Client: The target is the bacterial large ribosomal subunit protein uL22.

Target sequence: MEVRSIARFLRCGPQKVRRYAALIRGRGVAEARAILAVQPSPAAALLDKVLKSAAANAENNFALEPEALTVKTATADDGVTMPRVRYRARGRVDRIKKRTCHITVVLTDGEEE

Starting binder: TLRSLIEKLAETVEKLSKSKDVKEIKKELREIVKLLKKIAKELEGRPGAEQQIFQSQFAIKRTKRTIRKPSKKKVKRLVRQLRYFIRKLRKLVD

Folding the sequences together gives this model.
């Protein structure tokens, strides 16, 4: 049984999320949350939020005990990159890019579909 | 009554957890399907039970799949899930 949660359009670069996704892949939900909780990064907090949502979905929709779940996949995909302007001295304008990402977490209890 | 169905389900799940013979396992799984269907029907008349109705429908599908291809791993996972679901049902009727 696989249960997923997706958070889209997060104001975070996907490469940072992928670093933390690699730390939690294959781990139990409780262990994965503990790993993310000690990270000082906003990317880890966003990933943990998606992980928590996936666990809640599993419990609420299917009566799956969170302690029986492991992280099957954790991925970050590129979202839209939003062009922004920043006004500088002497009438100059810098064009900056604000990166976004989509975080996907899939939990499993080990049973194949 | 809903309470009596929940307790009969709990009893049958515990029999399943101790069963080692495939014929006995399938017998207990078929009884679990019957009890889950009756529980789902009782829940339809109860306001605020929508989550448990959905959970019971999923449990029925998973139990039927386990009947078709039984294995020790599948039965163990199902027993764990059903024990958890029974706890949630007991809280609902308390």

Consultant: All the structures and binding effects we discuss are computed, not measured.

Client: What does Ala59Ile do in the binder's third helix?

Consultant: It is expected to help. The alanine has no lasting contact with the target, while isoleucine just reaches the target's Ala63. The larger hydrophobic side chain may fill a little space there, though so light a contact is only a partial explanation. Ile59 enters the working design.

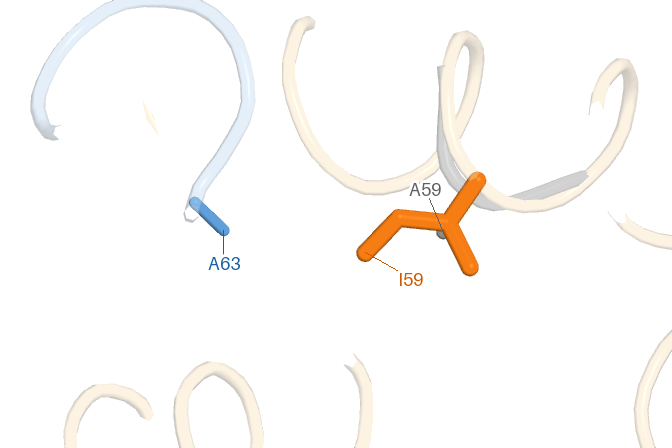
Ala59Ile beside the target's Ala63, with the old side chain gray, the new one orange and target residues blue. Only one of the repeated predictions is pictured each time, with dashes for its possible hydrogen bonds; the text counts only contacts that most of the models share.

Client: And Arg80Glu, in the fourth helix?

Consultant: That one is expected to hurt. Arg80 forms a salt bridge with the target's Glu65 and rests against its Ala68. Glutamate keeps neither contact, and the binder's Arg77 also lets go of the target's Gly110. An acid probably fits poorly beside another acid, so Arg80 stays.

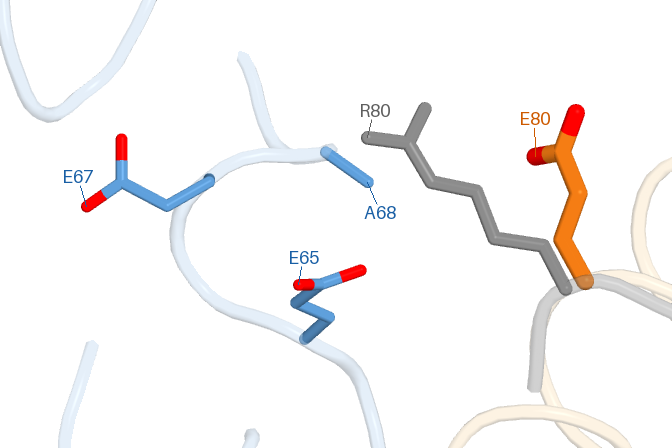
Arg80Glu with the target's Glu65, Glu67 and Ala68.

Client: What about Arg62Asp+Tyr84Asn?

Consultant: The pair is expected to hurt badly. The binder's Arg62 forms salt bridges with Asp109 and Glu111 in the target's acidic tail. Its Tyr84 hydrogen-bonds to the target's Glu59 and lies across that residue, Ala63, Leu64 and Glu65. With one charge reversed and the ring gone, the binder has no reliable modelled position. This step cannot divide the blame, and both substitutions are dropped.

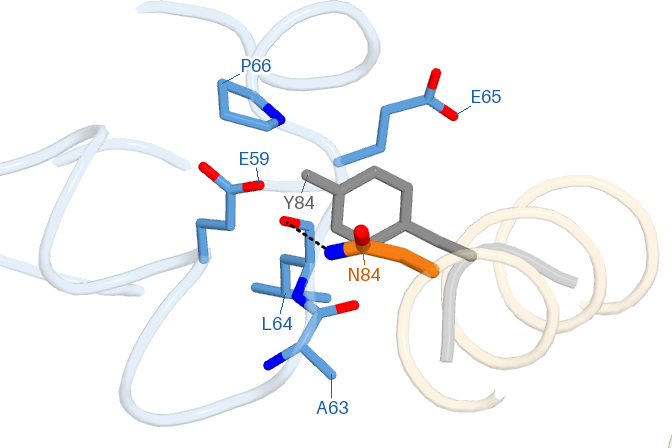
Tyr84Asn with the target's Glu59 and Ala63 through Pro66.

Client: How does Gln55Arg+Phe85Gln fare?

Consultant: Together they are expected to hurt a great deal. Gln55, in the third helix, hydrogen-bonds to the target's backbone at Glu59 and Asn60, and arginine keeps only the Asn60 bond. Phe85, in the fourth, sits against the target's Ala63, which glutamine merely grazes. Poorer hydrogen bonding and thinner hydrophobic cover could both contribute. Neither is kept.

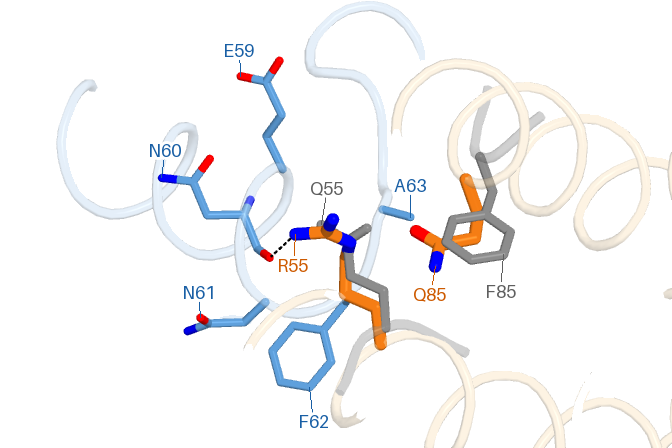
Gln55Arg+Phe85Gln with the target's Glu59 through Ala63.

Client: What happens with Arg87Lys?

Consultant: It is expected to make no real difference. In the working design, Arg87 only brushes the target's Glu65. Lysine gives up that contact but preserves the charge, so there seems little to lose at this edge of the fourth helix. Arginine remains.

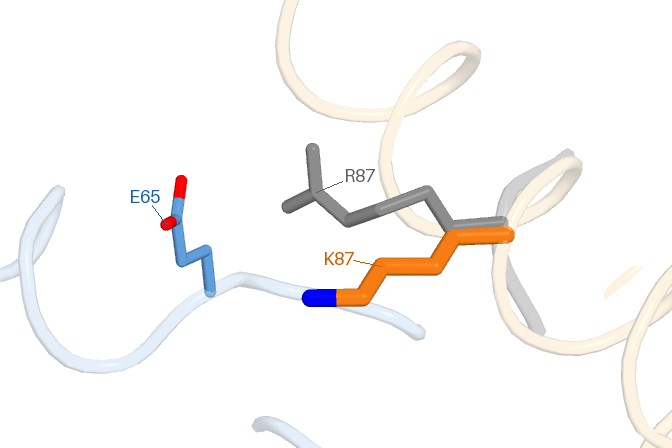
Arg87Lys near the target's Glu65.

Client: And Arg62Ala+Arg87Met?

Consultant: This step is expected to hurt severely, and it is discarded. No dependable complex emerges. Alanine cannot replace Arg62's salt bridges to the target's Asp109 and Glu111, while methionine removes a charge that was only loosely near its Glu65. Position 62 is the likelier cause, though the pairing leaves that open.

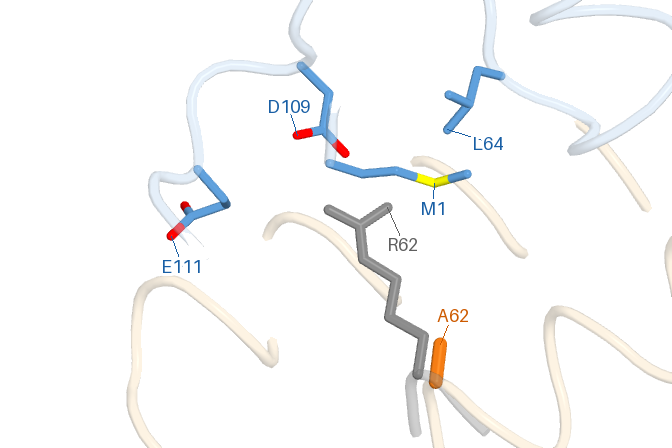
Arg62Ala with the target's Met1, Leu64, Asp109 and Glu111.

Client: What comes of Lys41Arg+Gln51Arg?

Consultant: Predicted binding is expected to stay about the same. Position 41, in the binder's second helix, does not engage the target with either side chain. In the third helix, Gln51 leans on the target's Asn60, and arginine adds a hydrogen bond to it. That bond brings no evident gain, and the working design is unchanged.

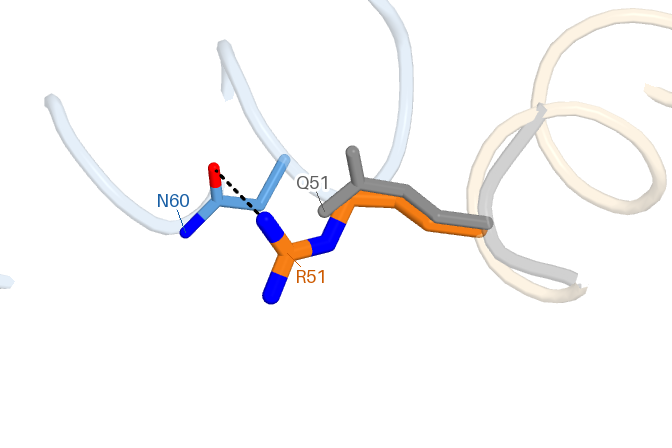
Gln51Arg beside the target's Asn60.

Client: How about Arg80Glu+Tyr84Ile?

Consultant: These are expected to hurt heavily. Arg80's salt bridge to the target's Glu65 goes, as does the tyrosine ring over its Glu59 and the Ala63 to Glu65 loop, and the binder can no longer be placed with confidence. Arg80Glu alone costs less, which suggests that isoleucine adds damage, perhaps because a short, branched side chain cannot cover the same surface. Both are set aside.

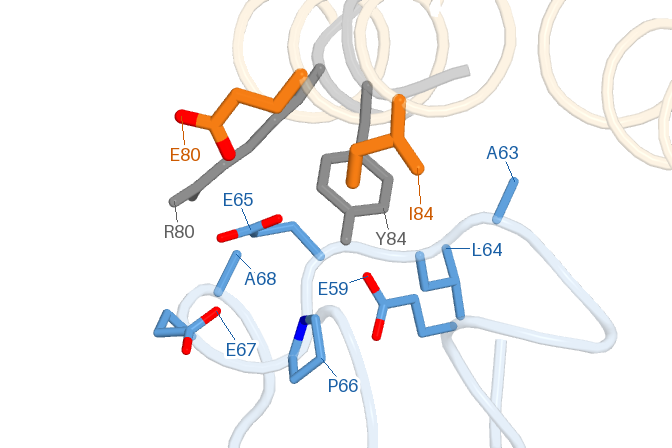
Arg80Glu+Tyr84Ile with the target's Glu59 and Ala63 through Ala68.

Client: What is the prediction for Gln55Tyr+Gln81Val?

Consultant: They are expected to hurt a lot, so the glutamines stay. Both hydrogen-bond to the target's backbone, Gln55 at Glu59 and Asn60, and Gln81, from the fourth helix, at Phe62. Valine's side chain cannot make such bonds, and tyrosine has a very different shape and reach. The variant has no trustworthy pose, so either substitution, or both, could be responsible.

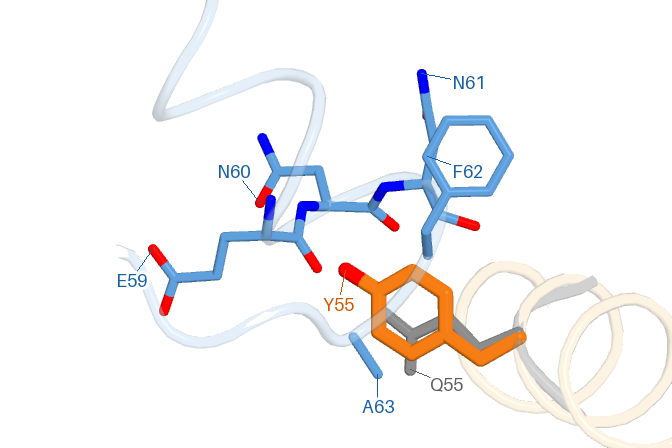
Gln55Tyr, laid onto the earlier design's pose, with the target's Glu59 through Ala63.

Client: And Gln55Val+Arg77Asn?

Consultant: Here too the substitutions are expected to hurt. Valine loses Gln55's backbone hydrogen bonds and only skims the target's Asn60 through Ala63. Arg77, in the fourth helix, bonds to the target's backbone at Asp109 and Gly110. Asparagine loses those bonds, although it still touches Asp109 and hydrogen-bonds to the target's Glu111. The binder's Lys88 also parts from the target's Glu59. Shorter side chains may simply lack the reach, and the pair is not adopted.

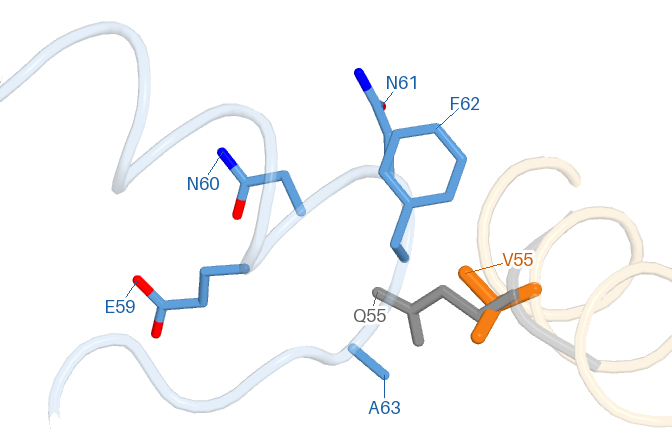
Gln55Val with the target's Glu59 through Ala63.

Client: What does Arg62Asp do by itself?

Consultant: It is expected to hurt greatly even alone. An acid replaces the arginine that bridges the target's Asp109 and Glu111, and no convincing binding arrangement remains. Since neutral alanine also fares badly in its pair, the lost attraction probably matters as well as any new repulsion. This substitution could account for the Arg62Asp+Tyr84Asn result, which therefore says little about asparagine. Arg62 is retained.

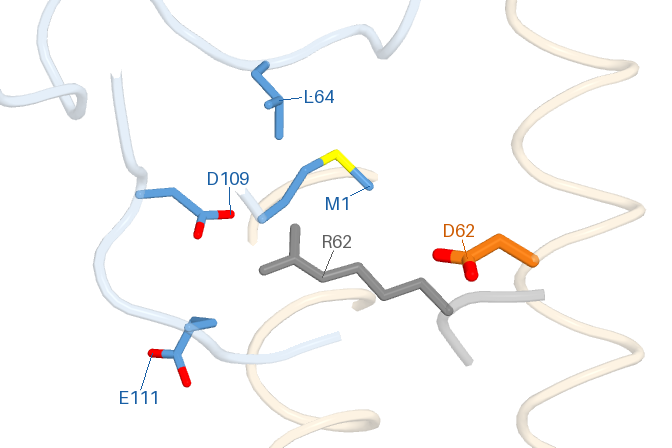
Arg62Asp with the target's Met1, Leu64, Asp109 and Glu111.

Client: And Tyr84Leu alone?

Consultant: Leucine is expected to hurt. It still meets the target's Ala63 and Glu65, but loses Leu64 and Glu59, hydrogen bond included. Nearby, the binder's Phe85 slips off the target's Ala63. Hydrophobicity alone seems insufficient, and a broad, flat ring may be what spans this patch. Tyrosine stays for now.

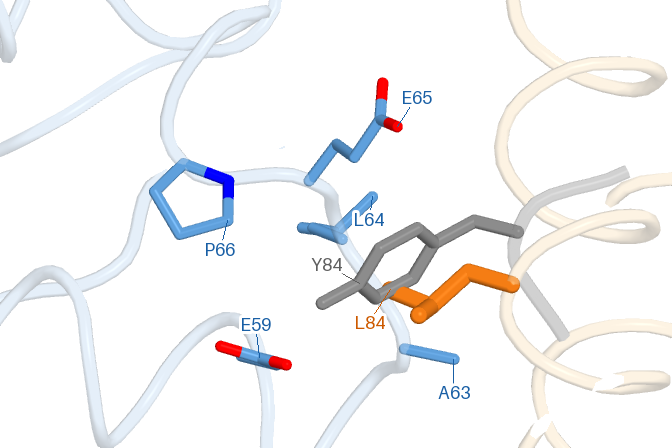
Tyr84Leu with the target's Glu59 and Ala63 through Pro66.

Client: What about Phe54Gly+Lys74Arg?

Consultant: This combination is expected to help. Phe54, in the third helix, rests on the target's Asn61, which glycine hardly reaches. Lys74, in the fourth, grazes the target's Glu111, and arginine grazes its Glu112 as well. The binder's Gln55 also settles against the target's Asn60. These small shifts don't clearly explain the gain, and neither substitution can claim it alone. Both join the working design.

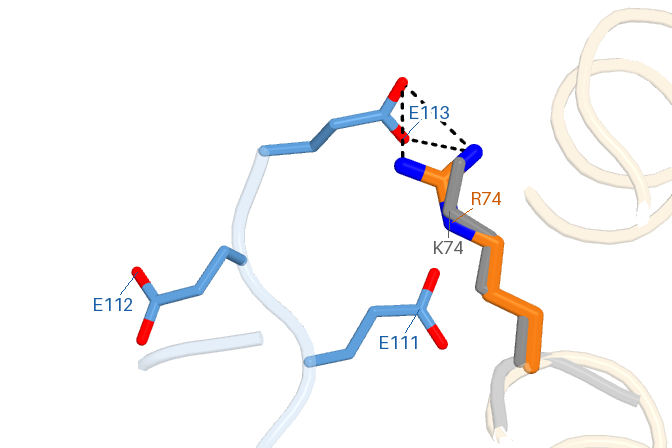
Lys74Arg with the target's Glu111, Glu112 and Glu113.

Client: How does Arg65Tyr turn out?

Consultant: It is expected to hurt. Arg65, in the third helix, lightly touches the target's Glu113, and tyrosine makes fuller contact there. However, the binder's Arg62 loses its salt bridge to the target's Glu111, even as Arg74 gains one. Positive charge seems more useful beside this acidic tail than extra surface, so Arg65 is kept.

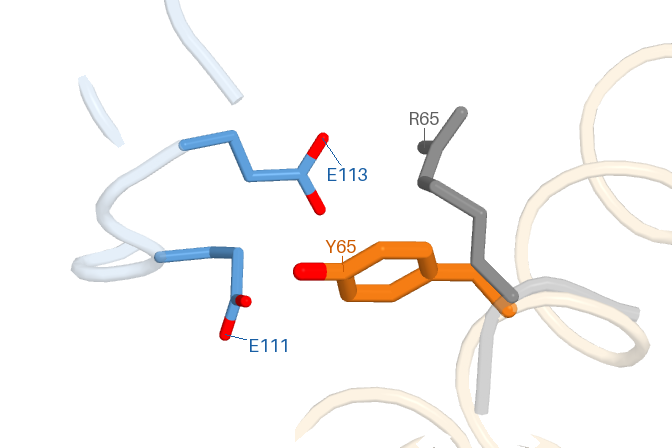
Arg65Tyr with the target's Glu111 and Glu113.

Client: And Gln51Arg+Tyr84Phe?

Consultant: The two are expected to help, and both go into the working design. Arg51 lies against the target's Asn60, as glutamine does. Phenylalanine gives up the hydrogen bond to the target's Glu59 but still covers that residue, Ala63, Leu64 and Glu65. Set beside the leucine result, this suggests that the ring matters more than the hydroxyl. Gln51Arg makes little difference in its earlier pairing, which hints that Phe84 brings the gain, but no step isolates it.

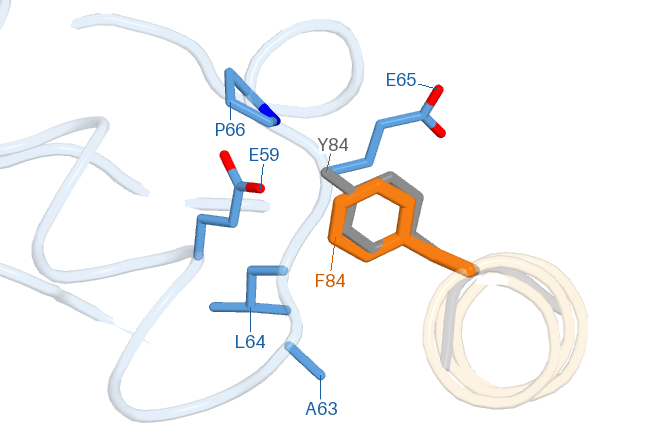
Tyr84Phe with the target's Glu59 and Ala63 through Pro66.

Client: What does Arg62Val+Gln81Arg do?

Consultant: It is expected to hurt sharply. Valine loses Arg62's salt bridges and makes no lasting target contact. Arg81 picks up a salt bridge to the target's Asp109, but sacrifices Gln81's hydrogen bond to the backbone of its Phe62. The binder's Arg65 also loses a salt bridge with the target's Glu113. A charge supplied from elsewhere apparently cannot make up for these losses, and neither substitution is kept.

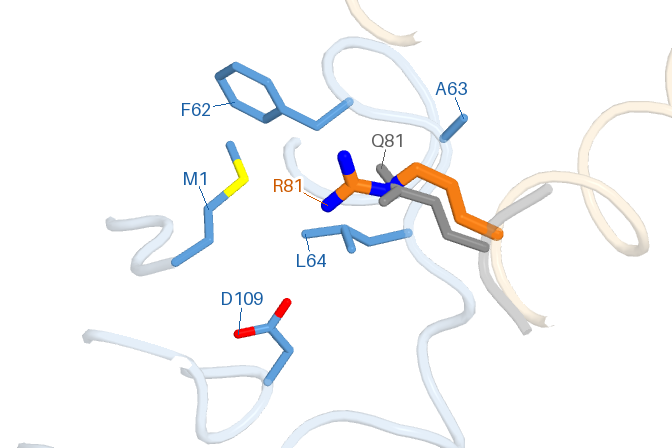
Gln81Arg with the target's Met1, Phe62, Ala63, Leu64 and Asp109.

Client: Which design comes out best overall?

Consultant: The one carrying Gln51Arg+Phe54Gly+Ala59Ile+Lys74Arg+Tyr84Phe. It is predicted to bind far better than the starting binder, with a confidently modelled interface.

Final binder: TLRSLIEKLAETVEKLSKSKDVKEIKKELREIVKLLKKIAKELEGRPGAERQIGQSQFIIKRTKRTIRKPSKKRVKRLVRQLRFFIRKLRKLVD

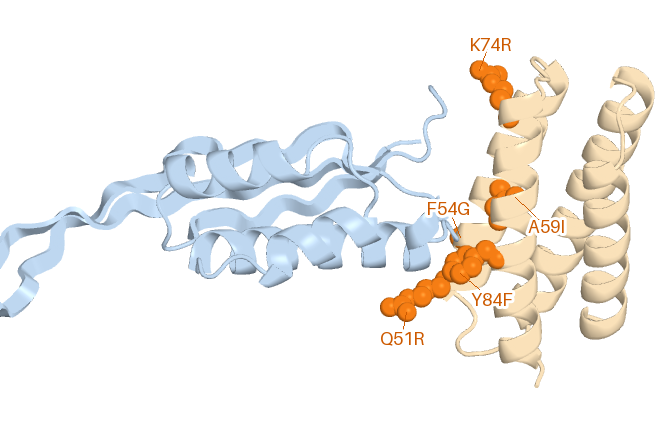
The whole final complex, with the target pale blue, the binder pale orange and side chains that differ from the start as orange spheres.

Client: So what does this target want from a binder?

Consultant: The predictions favor positive charge facing its acids. The clearest case is the binder's Arg62, between the target's Asp109 and Glu111, with Arg65, Arg74 and Arg77 also lining that tail. Further along the interface, the binder's Arg80 pairs with the target's Glu65, and its Lys88 with the target's Glu59.

Over the target's Glu59 to Glu65 stretch, they favor an aromatic ring at binder position 84, with Phe85 and the larger hydrophobic Ile59 near the target's Ala63. The binder's Phe58 covers the target's Met1 and Phe62, though no step tests it. Glutamines at binder positions 55 and 81 suit the target's exposed backbone, but the evidence for them comes only from paired substitutions. Binder positions 41, 51, 54 and 87 look more tolerant.

The predictions argue against acids at binder positions 62 and 80, small neutral side chains at 62, tyrosine in place of Arg65, and trading the ring at 84 for an aliphatic side chain.